Client: What are the two sequences?

Consultant: The target is a DUF4183 domain-containing protein from Clostridium kluyveri: MAGIKNFTNSTDKKLAITIYIRDGENPGNTAGTQQFSLDRFETKQITYGNARNIYLNGMNVVSMYDGQVTGEQKFIIQRGSPLDDLFNRNNHIWIKVIENLFDISSSND

The starting binder is a nanobody, numbered sequentially along its chain: EVQLVESGGGTVQPGGSLRLSCEVSGTLPKNFRLGWDRQAPGKQRELVATIYHNGVTGYADSVKGRFAISRDKDKNTVYLEMNNLKPEDTAVYYCDVKTAGTQYSPGPDSWGQGTQVTVSS

Predicted structure:
């Protein structure tokens, strides 16, 4: 069964999201990317990968309407790290703006 | 089914304050977004403040710093504190709910009948 996560953009800006898909369980192995957008305040459920590739190696967040490109990128280097837990132990990713910077957090529904 | 009843609208002078209330009845989905939309005459409806099931809030840039959304779980009520009101805030305000984490669906799942806010000198 493929990976499933909810992504919530809690900001007033439309966001372009790229998720980086892990090949299997080792963060050193990659299985490509998947892109989608989130409108302001939108939650989307994203199905990604496949039965072998249910983990993420990271995410890139880019604002689409600021007149300038602003963004945040997170990459997982070590399985079991806090960042790995953020993306791969929880089923809901939250994107906020705190003091003009993107903040990425997670929770379980 | 969720039912939403707004109250607290009225007429105020520019710079004034109002507090809107939304009484929520029925069973909320586990993963929800409650929010306040507004619609001015001749304009499209816009979501201006939202609060998610886990307490995360979000605001339109046009109201950020002036409006505050909150929820009282004991009373099952959502509030919108509106401060430093401007003529452009004049609109019918609607309380709405949307289930988070579902497939894309434009607009809220349910909304109330609205309450009028008028900001005039």
């Amino acid at each position: 069964m493929a990976g499933i996560k909810n992504f919530t953009n809690s900001t007033d800006k439309k966001l372009a999201i790229t998720i980086y898909i892990r090949d299997g369980e080792n963060p050193g192995n990659t299985a490509g990317t998947q892109q989608f957008s989130l409108d302001r305040f939108e939650t989307k459920q994203i199905t990604y990968g496949n039965a072998r590739n249910i983990y993420l190696n990271g995410m890139n967040v880019v604002s689409m309407y600021d007149g300038q490109v602003t963004g945040e990128q997170k990459f997982i280097i070590q399985r079991g790290s806090p960042l790995d837990d953020l993306f791969n132990r929880n089923n809901h990713i939250w994107i906020k703006v705190i003091e003009n910077l993107f903040d990425i957090s997670s929770s379980n529904d | 089914e969720v039912q939403l009843v707004e109250s607290g609208g009225g007429t105020v002078q520019p710079g004034g304050s109002l507090r809107l209330s939304c009484e929520v009845s029925g069973t909320l989905p586990k993963n929800f977004r409650l929010g306040w939309d507004r619609q001015a005459p001749g304009k499209q409806r816009e979501l201006v403040a939202t609060i998610y099931h886990n307490g995360v809030t979000g605001y339109a840039d046009s109201v950020k710093g002036r409006f505050a959304i909150s929820r009282d779980k004991d009373k099952n009520t959502v509030y919108l504190e509106m401060n430093n009101l401007k003529p452009e805030d004049t609109a019918v305000y609607y309380c709405d709910v949307k289930t988070a984490g579902t497939q894309y669906s434009p607009g809220p799942d349910s909304w109330g009948q609205g309450t009028q806010v008028t900001v005039s000198s």

Client: Where does it sit?

Consultant: It covers target strands carrying Thr8, Phe41, Thr43 and Trp94, plus loop residues including Ser10, Asp12 and Asp109. The nanobody's CDR2 lies against Phe41 and Trp94, while its framework Leu47 meets Phe41 and its Asp61 forms a salt bridge with target Lys13. All structures and outcomes here are computed, with no experimental confirmation.

Client: What do N54K in CDR2 and S105N in CDR3 do to the nanobody?

Consultant: This mutant scores above the start and becomes the current lead. Lys54 keeps the old asparagine's contact with target Trp94, and its longer side chain also reaches target Asp109 and hydrogen-bonds to the Asn108 backbone. Binder Asn31 stops packing against Asp109, and binder position 105 has no consistent contact either way. Lysine's reach may help, but the mutations aren't separated.

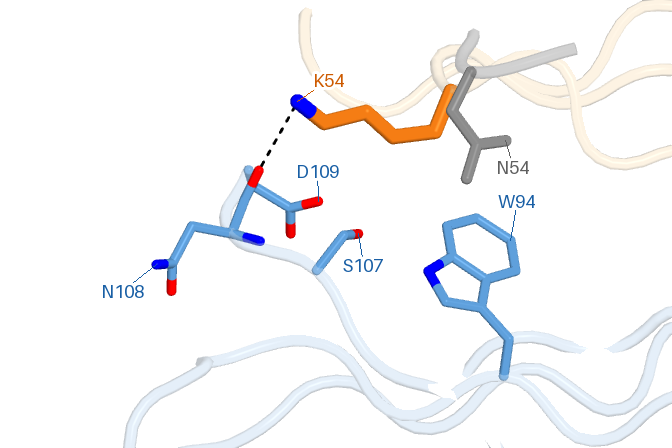
N54K, with the old side chain gray, the new one orange and target Trp94, Ser107, Asn108 and Asp109 blue. Throughout, dashed lines are the polar contacts of just the one model drawn; the discussion ignores those that don't recur across predictions.

Client: And D109R, in the nanobody's CDR3?

Consultant: It scores above the current lead and is carried forward. Neither side chain makes lasting contact with the target. Elsewhere, binder Gly101 gains a backbone hydrogen bond with target Thr43, and binder Gln103 meets target Ile46 and bonds to the Thr47 backbone. The charge reversal may act indirectly, by repositioning CDR3.

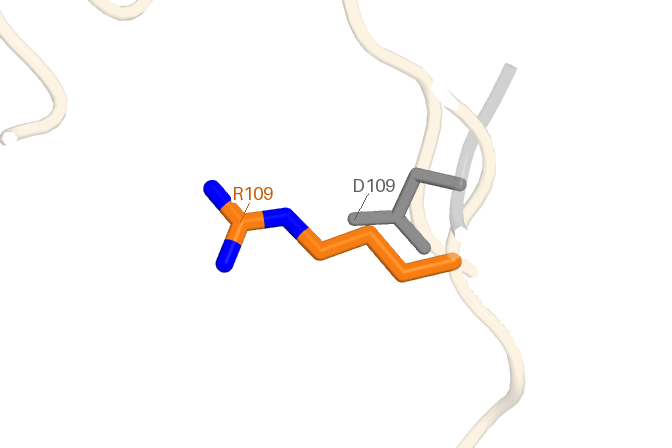
D109R, with no target residue close enough to draw.

Client: What about Y52D in CDR2?

Consultant: That scores far below the current lead, with no reliable placement on the target. Tyr52 rests against target Thr8, Ser10, Phe41 and Trp94 and hydrogen-bonds to the Asn9 and Phe41 backbones. A short, charged aspartate probably cannot fill that space.

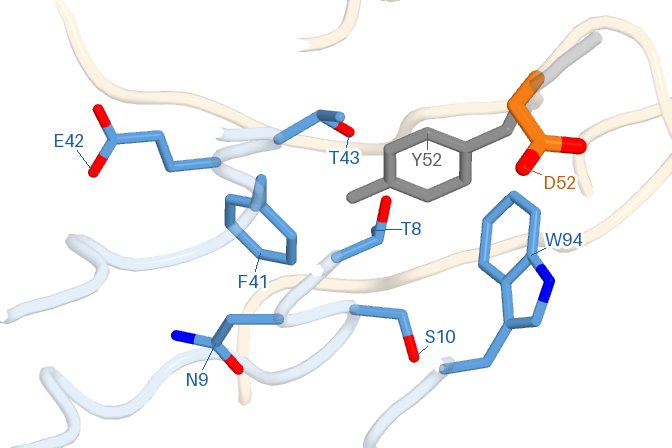
Y52D, overlaid on the earlier pose, near target Thr8, Ser10, Phe41 and Trp94.

Client: R33L in CDR1, with Q103I?

Consultant: The pair scores far below the current lead, and its position is uncertain. Binder Arg33 and Gln103 hydrogen-bond to the target backbone at Phe41 and Thr47, respectively. Hydrocarbon side chains cannot make such bonds, though either loss could be responsible.

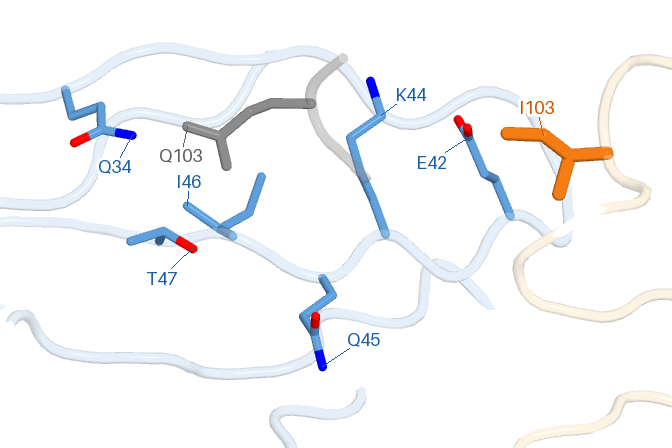
Q103I, overlaid on the earlier pose, near target Gln45, Ile46 and Thr47.

Client: How does G58Y in CDR2 fare with Q103T?

Consultant: It scores well below the current lead, without a dependable binding arrangement. Gly58 only grazes target Ser10 and Phe41, but may leave no room for a ring. Threonine, though polar, may be too short to reach target Thr47.

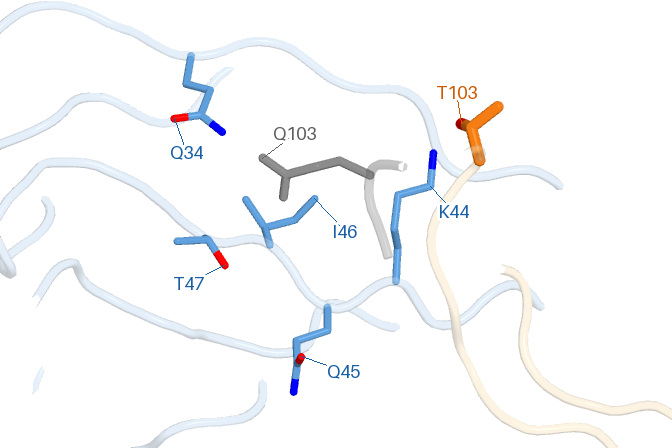
Q103T, overlaid on the earlier pose, near target Gln45, Ile46 and Thr47.

Client: And G58Y paired with its neighbor T57I?

Consultant: This mutant scores far below the current lead and docks differently. Thr57 and Gly58 both brush target Ser10, whereas neither replacement holds a contact. Added bulk may displace the nanobody.

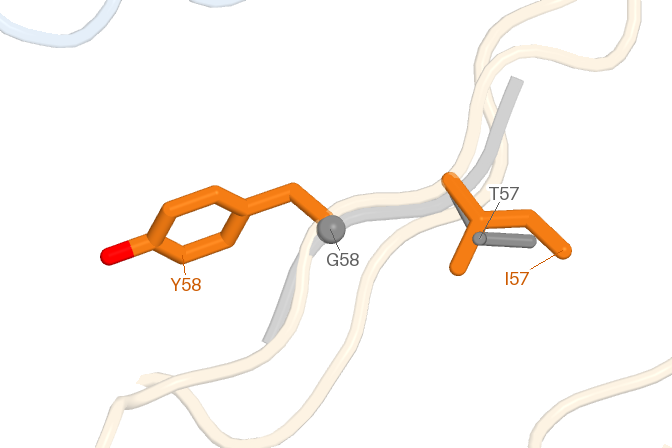
G58Y and T57I, with the old binder laid onto the new pose and no target residue close enough to draw.

Client: Y52E together with G101D?

Consultant: They score far below the current lead, leaving no trustworthy complex. Glutamate removes the binder's ring beside target Phe41 and Trp94. Aspartate might disturb Gly101's backbone bonds to target Thr43 and Gln45, which resemble the pairing of two strands.

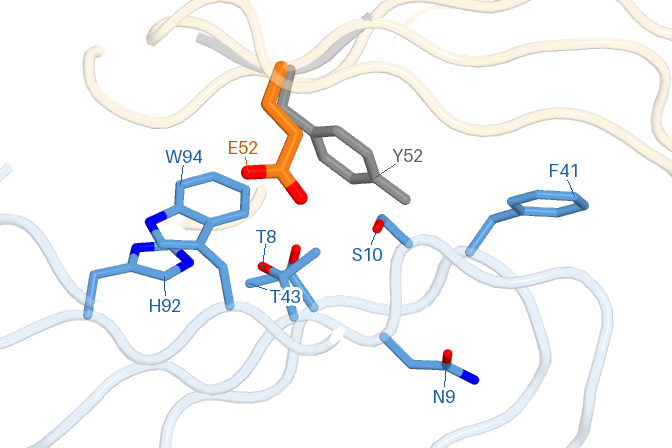
Y52E, overlaid on the earlier pose, near target Thr8, Phe41 and Trp94.

Client: What does G58L do alone?

Consultant: By itself it scores far below the current lead, and the placement becomes unreliable. Glycine's slight contact with target Ser10 and Phe41 probably reflects a tight approach that leucine obstructs.

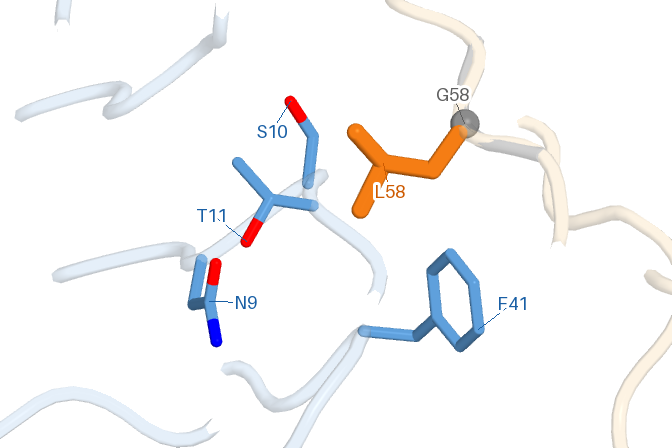
G58L, overlaid on the earlier pose, near target Asn9, Ser10, Thr11 and Phe41.

Client: T50D and V56F, both in CDR2?

Consultant: Together they score far below the current lead, with no clear docking. Thr50 lies against target Phe41, and Val56 against target Trp94 and Lys96. Burying a carboxylate beside Phe41 could be costly, as could fitting a rigid ring at 56.

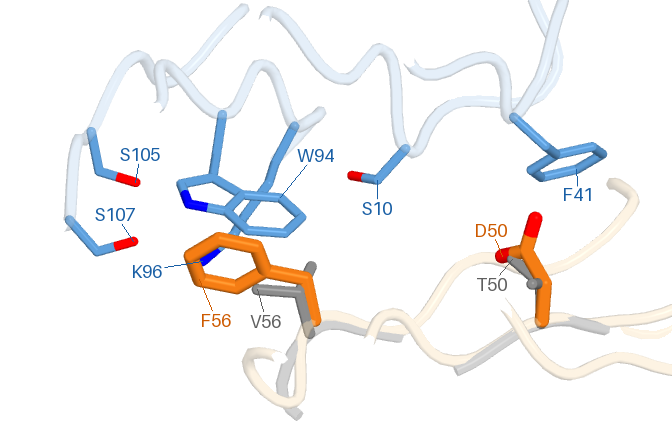
V56F and T50D, overlaid on the earlier pose, near target Phe41, Trp94 and Lys96.

Client: How about T57V with G101Y?

Consultant: That combination scores well below the current lead and isn't reliably positioned. Valine keeps the size of Thr57, which just skims target Ser10. Tyrosine seems likelier to interfere, by crowding the backbone pairing with target Thr43 and Gln45, but isn't tested alone.

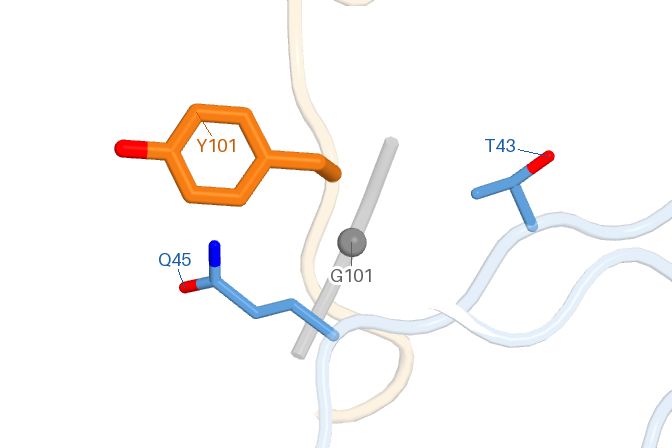
G101Y, overlaid on the earlier pose, near target Thr43 and Gln45.

Client: Y59H in CDR2, plus Q103R?

Consultant: The mutant scores far below the current lead, with its location unresolved. Tyr59 makes only glancing contact with target Ser10, Asp12 and Phe41. Arginine can donate hydrogen bonds, but may not fit glutamine's place along target Ile46 and Thr47. Either mutation could be the cause.

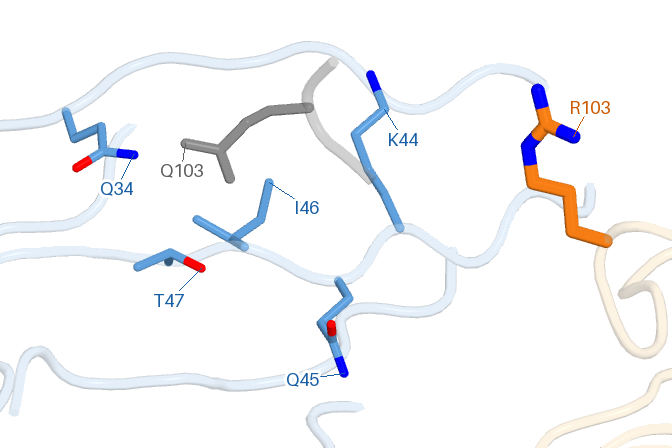
Q103R, overlaid on the earlier pose, near target Gln45, Ile46 and Thr47.

Client: G58R alongside Y59W?

Consultant: These score far below the current lead and give no convincing arrangement. Both enlarge residues lying close to target Ser10 and Phe41, so crowding is plausible.

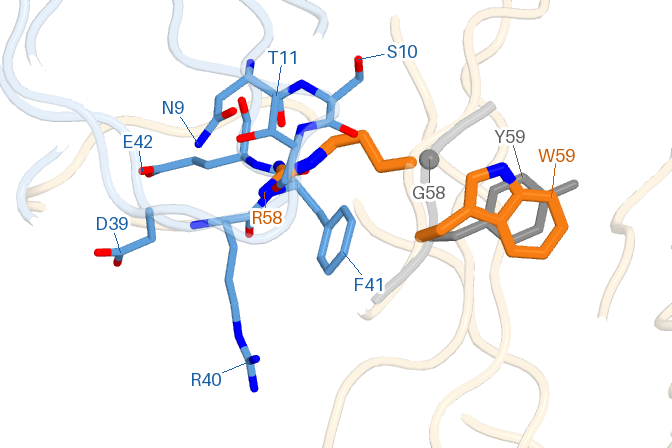
G58R and Y59W, overlaid on the earlier pose, near target Ser10, Arg40 and Phe41.

Client: What happens with Y52R and G101I?

Consultant: The result scores far below the current lead, and the binding geometry is uncertain. Arginine may be a poor substitute for the ring beside target Trp94, while branched isoleucine could strain the backbone facing target Thr43 and Gln45.

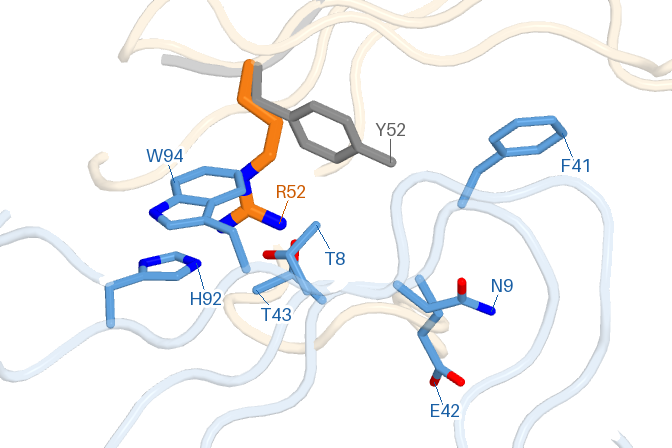
Y52R, overlaid on the earlier pose, near target Thr8, Phe41 and Trp94.

Client: And G58E on its own?

Consultant: It too scores far below the current lead, with no dependable placement. Hydrophobic leucine and acidic glutamate each fail alone, suggesting that space beside target Ser10 and Phe41 matters more than chemistry.

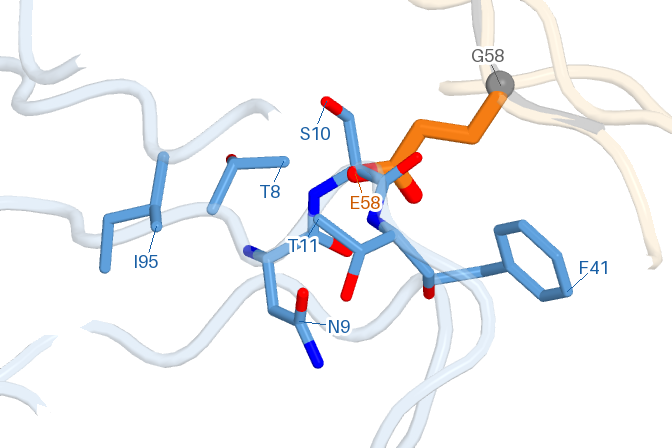
G58E, overlaid on the earlier pose, near target Asn9, Ser10 and Phe41.

Client: G101N with Q103L?

Consultant: This pair scores well below the current lead and yields no reliable complex. Leucine could still meet target Ile46, but lacks glutamine's amide for bonding to Thr47. Asparagine may also disturb the binder's backbone pairing at 101.

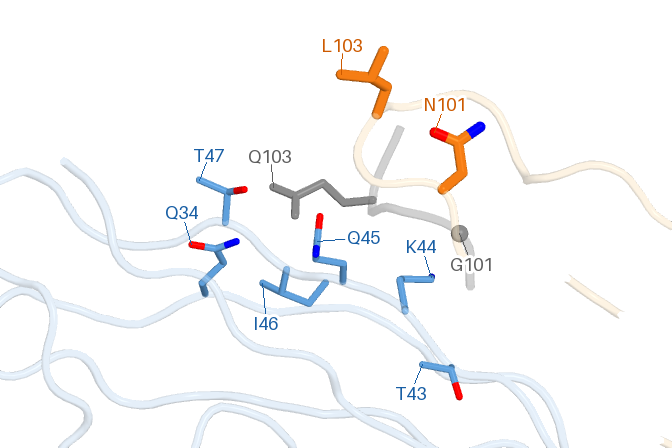
Q103L and G101N, overlaid on the earlier pose, near target Thr43, Gln45, Ile46 and Thr47.

Client: What about V56R?

Consultant: Added to the current lead, it scores far below it, without a settled position. Val56 touches target Trp94 and Lys96. Arginine brings positive charge near both that lysine and the binder's own Lys54, which may be unfavorable.

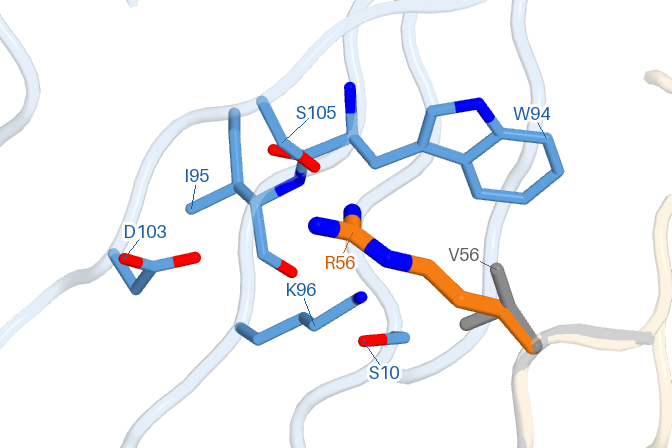
V56R, overlaid on the earlier pose, near target Trp94, Lys96 and Ser105.

Client: Y52F, with T102F in CDR3?

Consultant: The mutant scores below the current lead. Phe52 keeps the packing against target Thr8, Ser10, Phe41 and Trp94 but, lacking a hydroxyl, loses both hydrogen bonds to the target backbone. Phe102 lies against target Gln45, which threonine only brushes. The lost bonds may explain the drop, though Phe102 could contribute.

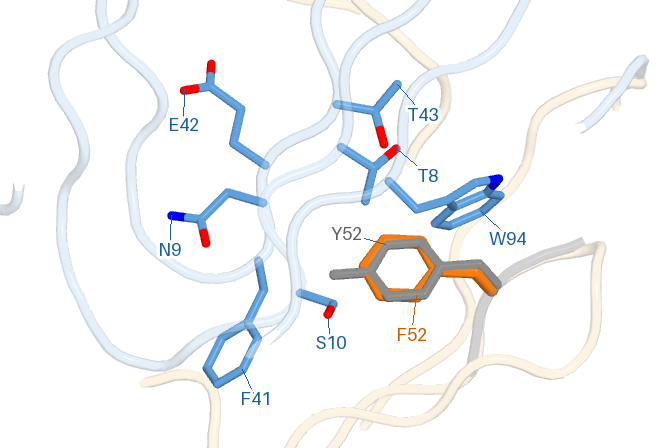
Y52F near target Thr8, Asn9, Ser10, Phe41 and Trp94.

Client: And K54N combined with V56R?

Consultant: That scores above the current lead and replaces it. The restored Asn54 still touches target Trp94 but gives up lysine's bond to target Asn108. Arg56 keeps the Trp94 contact, leaves target Lys96 and hydrogen-bonds to target Ser105. Since V56R does badly with Lys54 present, its effect depends on position 54, perhaps because two long, positive side chains repel or crowd each other.

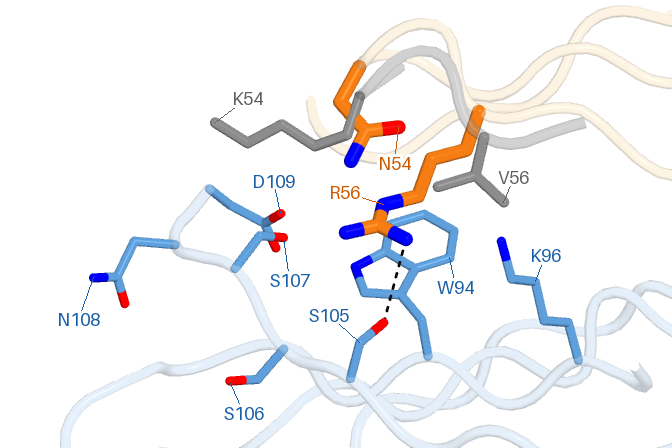
V56R and K54N near target Trp94, Lys96, Ser105 and Asn108.

Client: Which design is best overall?

Consultant: That last mutant, which carries V56R, S105N and D109R. It scores far above the start, with a confidently predicted interface. Its sequence is: EVQLVESGGGTVQPGGSLRLSCEVSGTLPKNFRLGWDRQAPGKQRELVATIYHNGRTGYADSVKGRFAISRDKDKNTVYLEMNNLKPEDTAVYYCDVKTAGTQYNPGPRSWGQGTQVTVSS

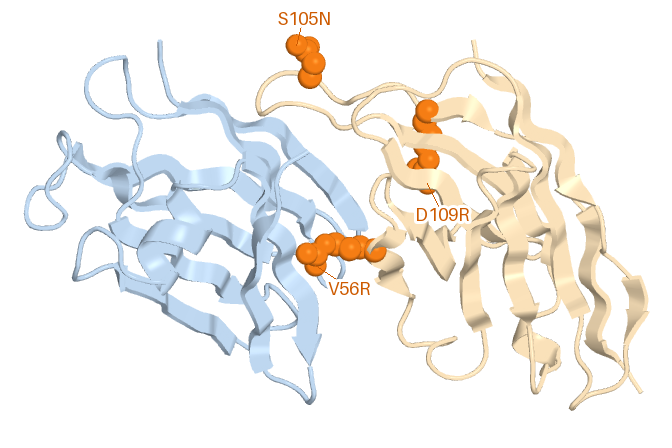
The final complex, with the target pale blue, the binder pale orange and side chains that differ from the start as orange spheres.

Client: So what does this target want from a binder?

Consultant: The predictions favor tyrosine at binder position 52, with its ring against target Trp94 and its hydroxyl available to the Phe41 backbone. They favor glycine at 58, and arginine at 56 when 54 is asparagine. In CDR3 they prefer arginine to aspartate at 109, apparently indirectly.

Binder Gly101 and Gln103 hold the target stretch from Thr43 to Thr47, while Arg33 and Thr50 meet Phe41. All four look worth keeping, though they change only in paired mutations. Binder Asn31, Leu47, His53 and Asp61 add modelled contacts whose importance is untested.

The predictions argue against bulk at 58, a charged replacement for Tyr52, and lysine at 54 together with arginine at 56.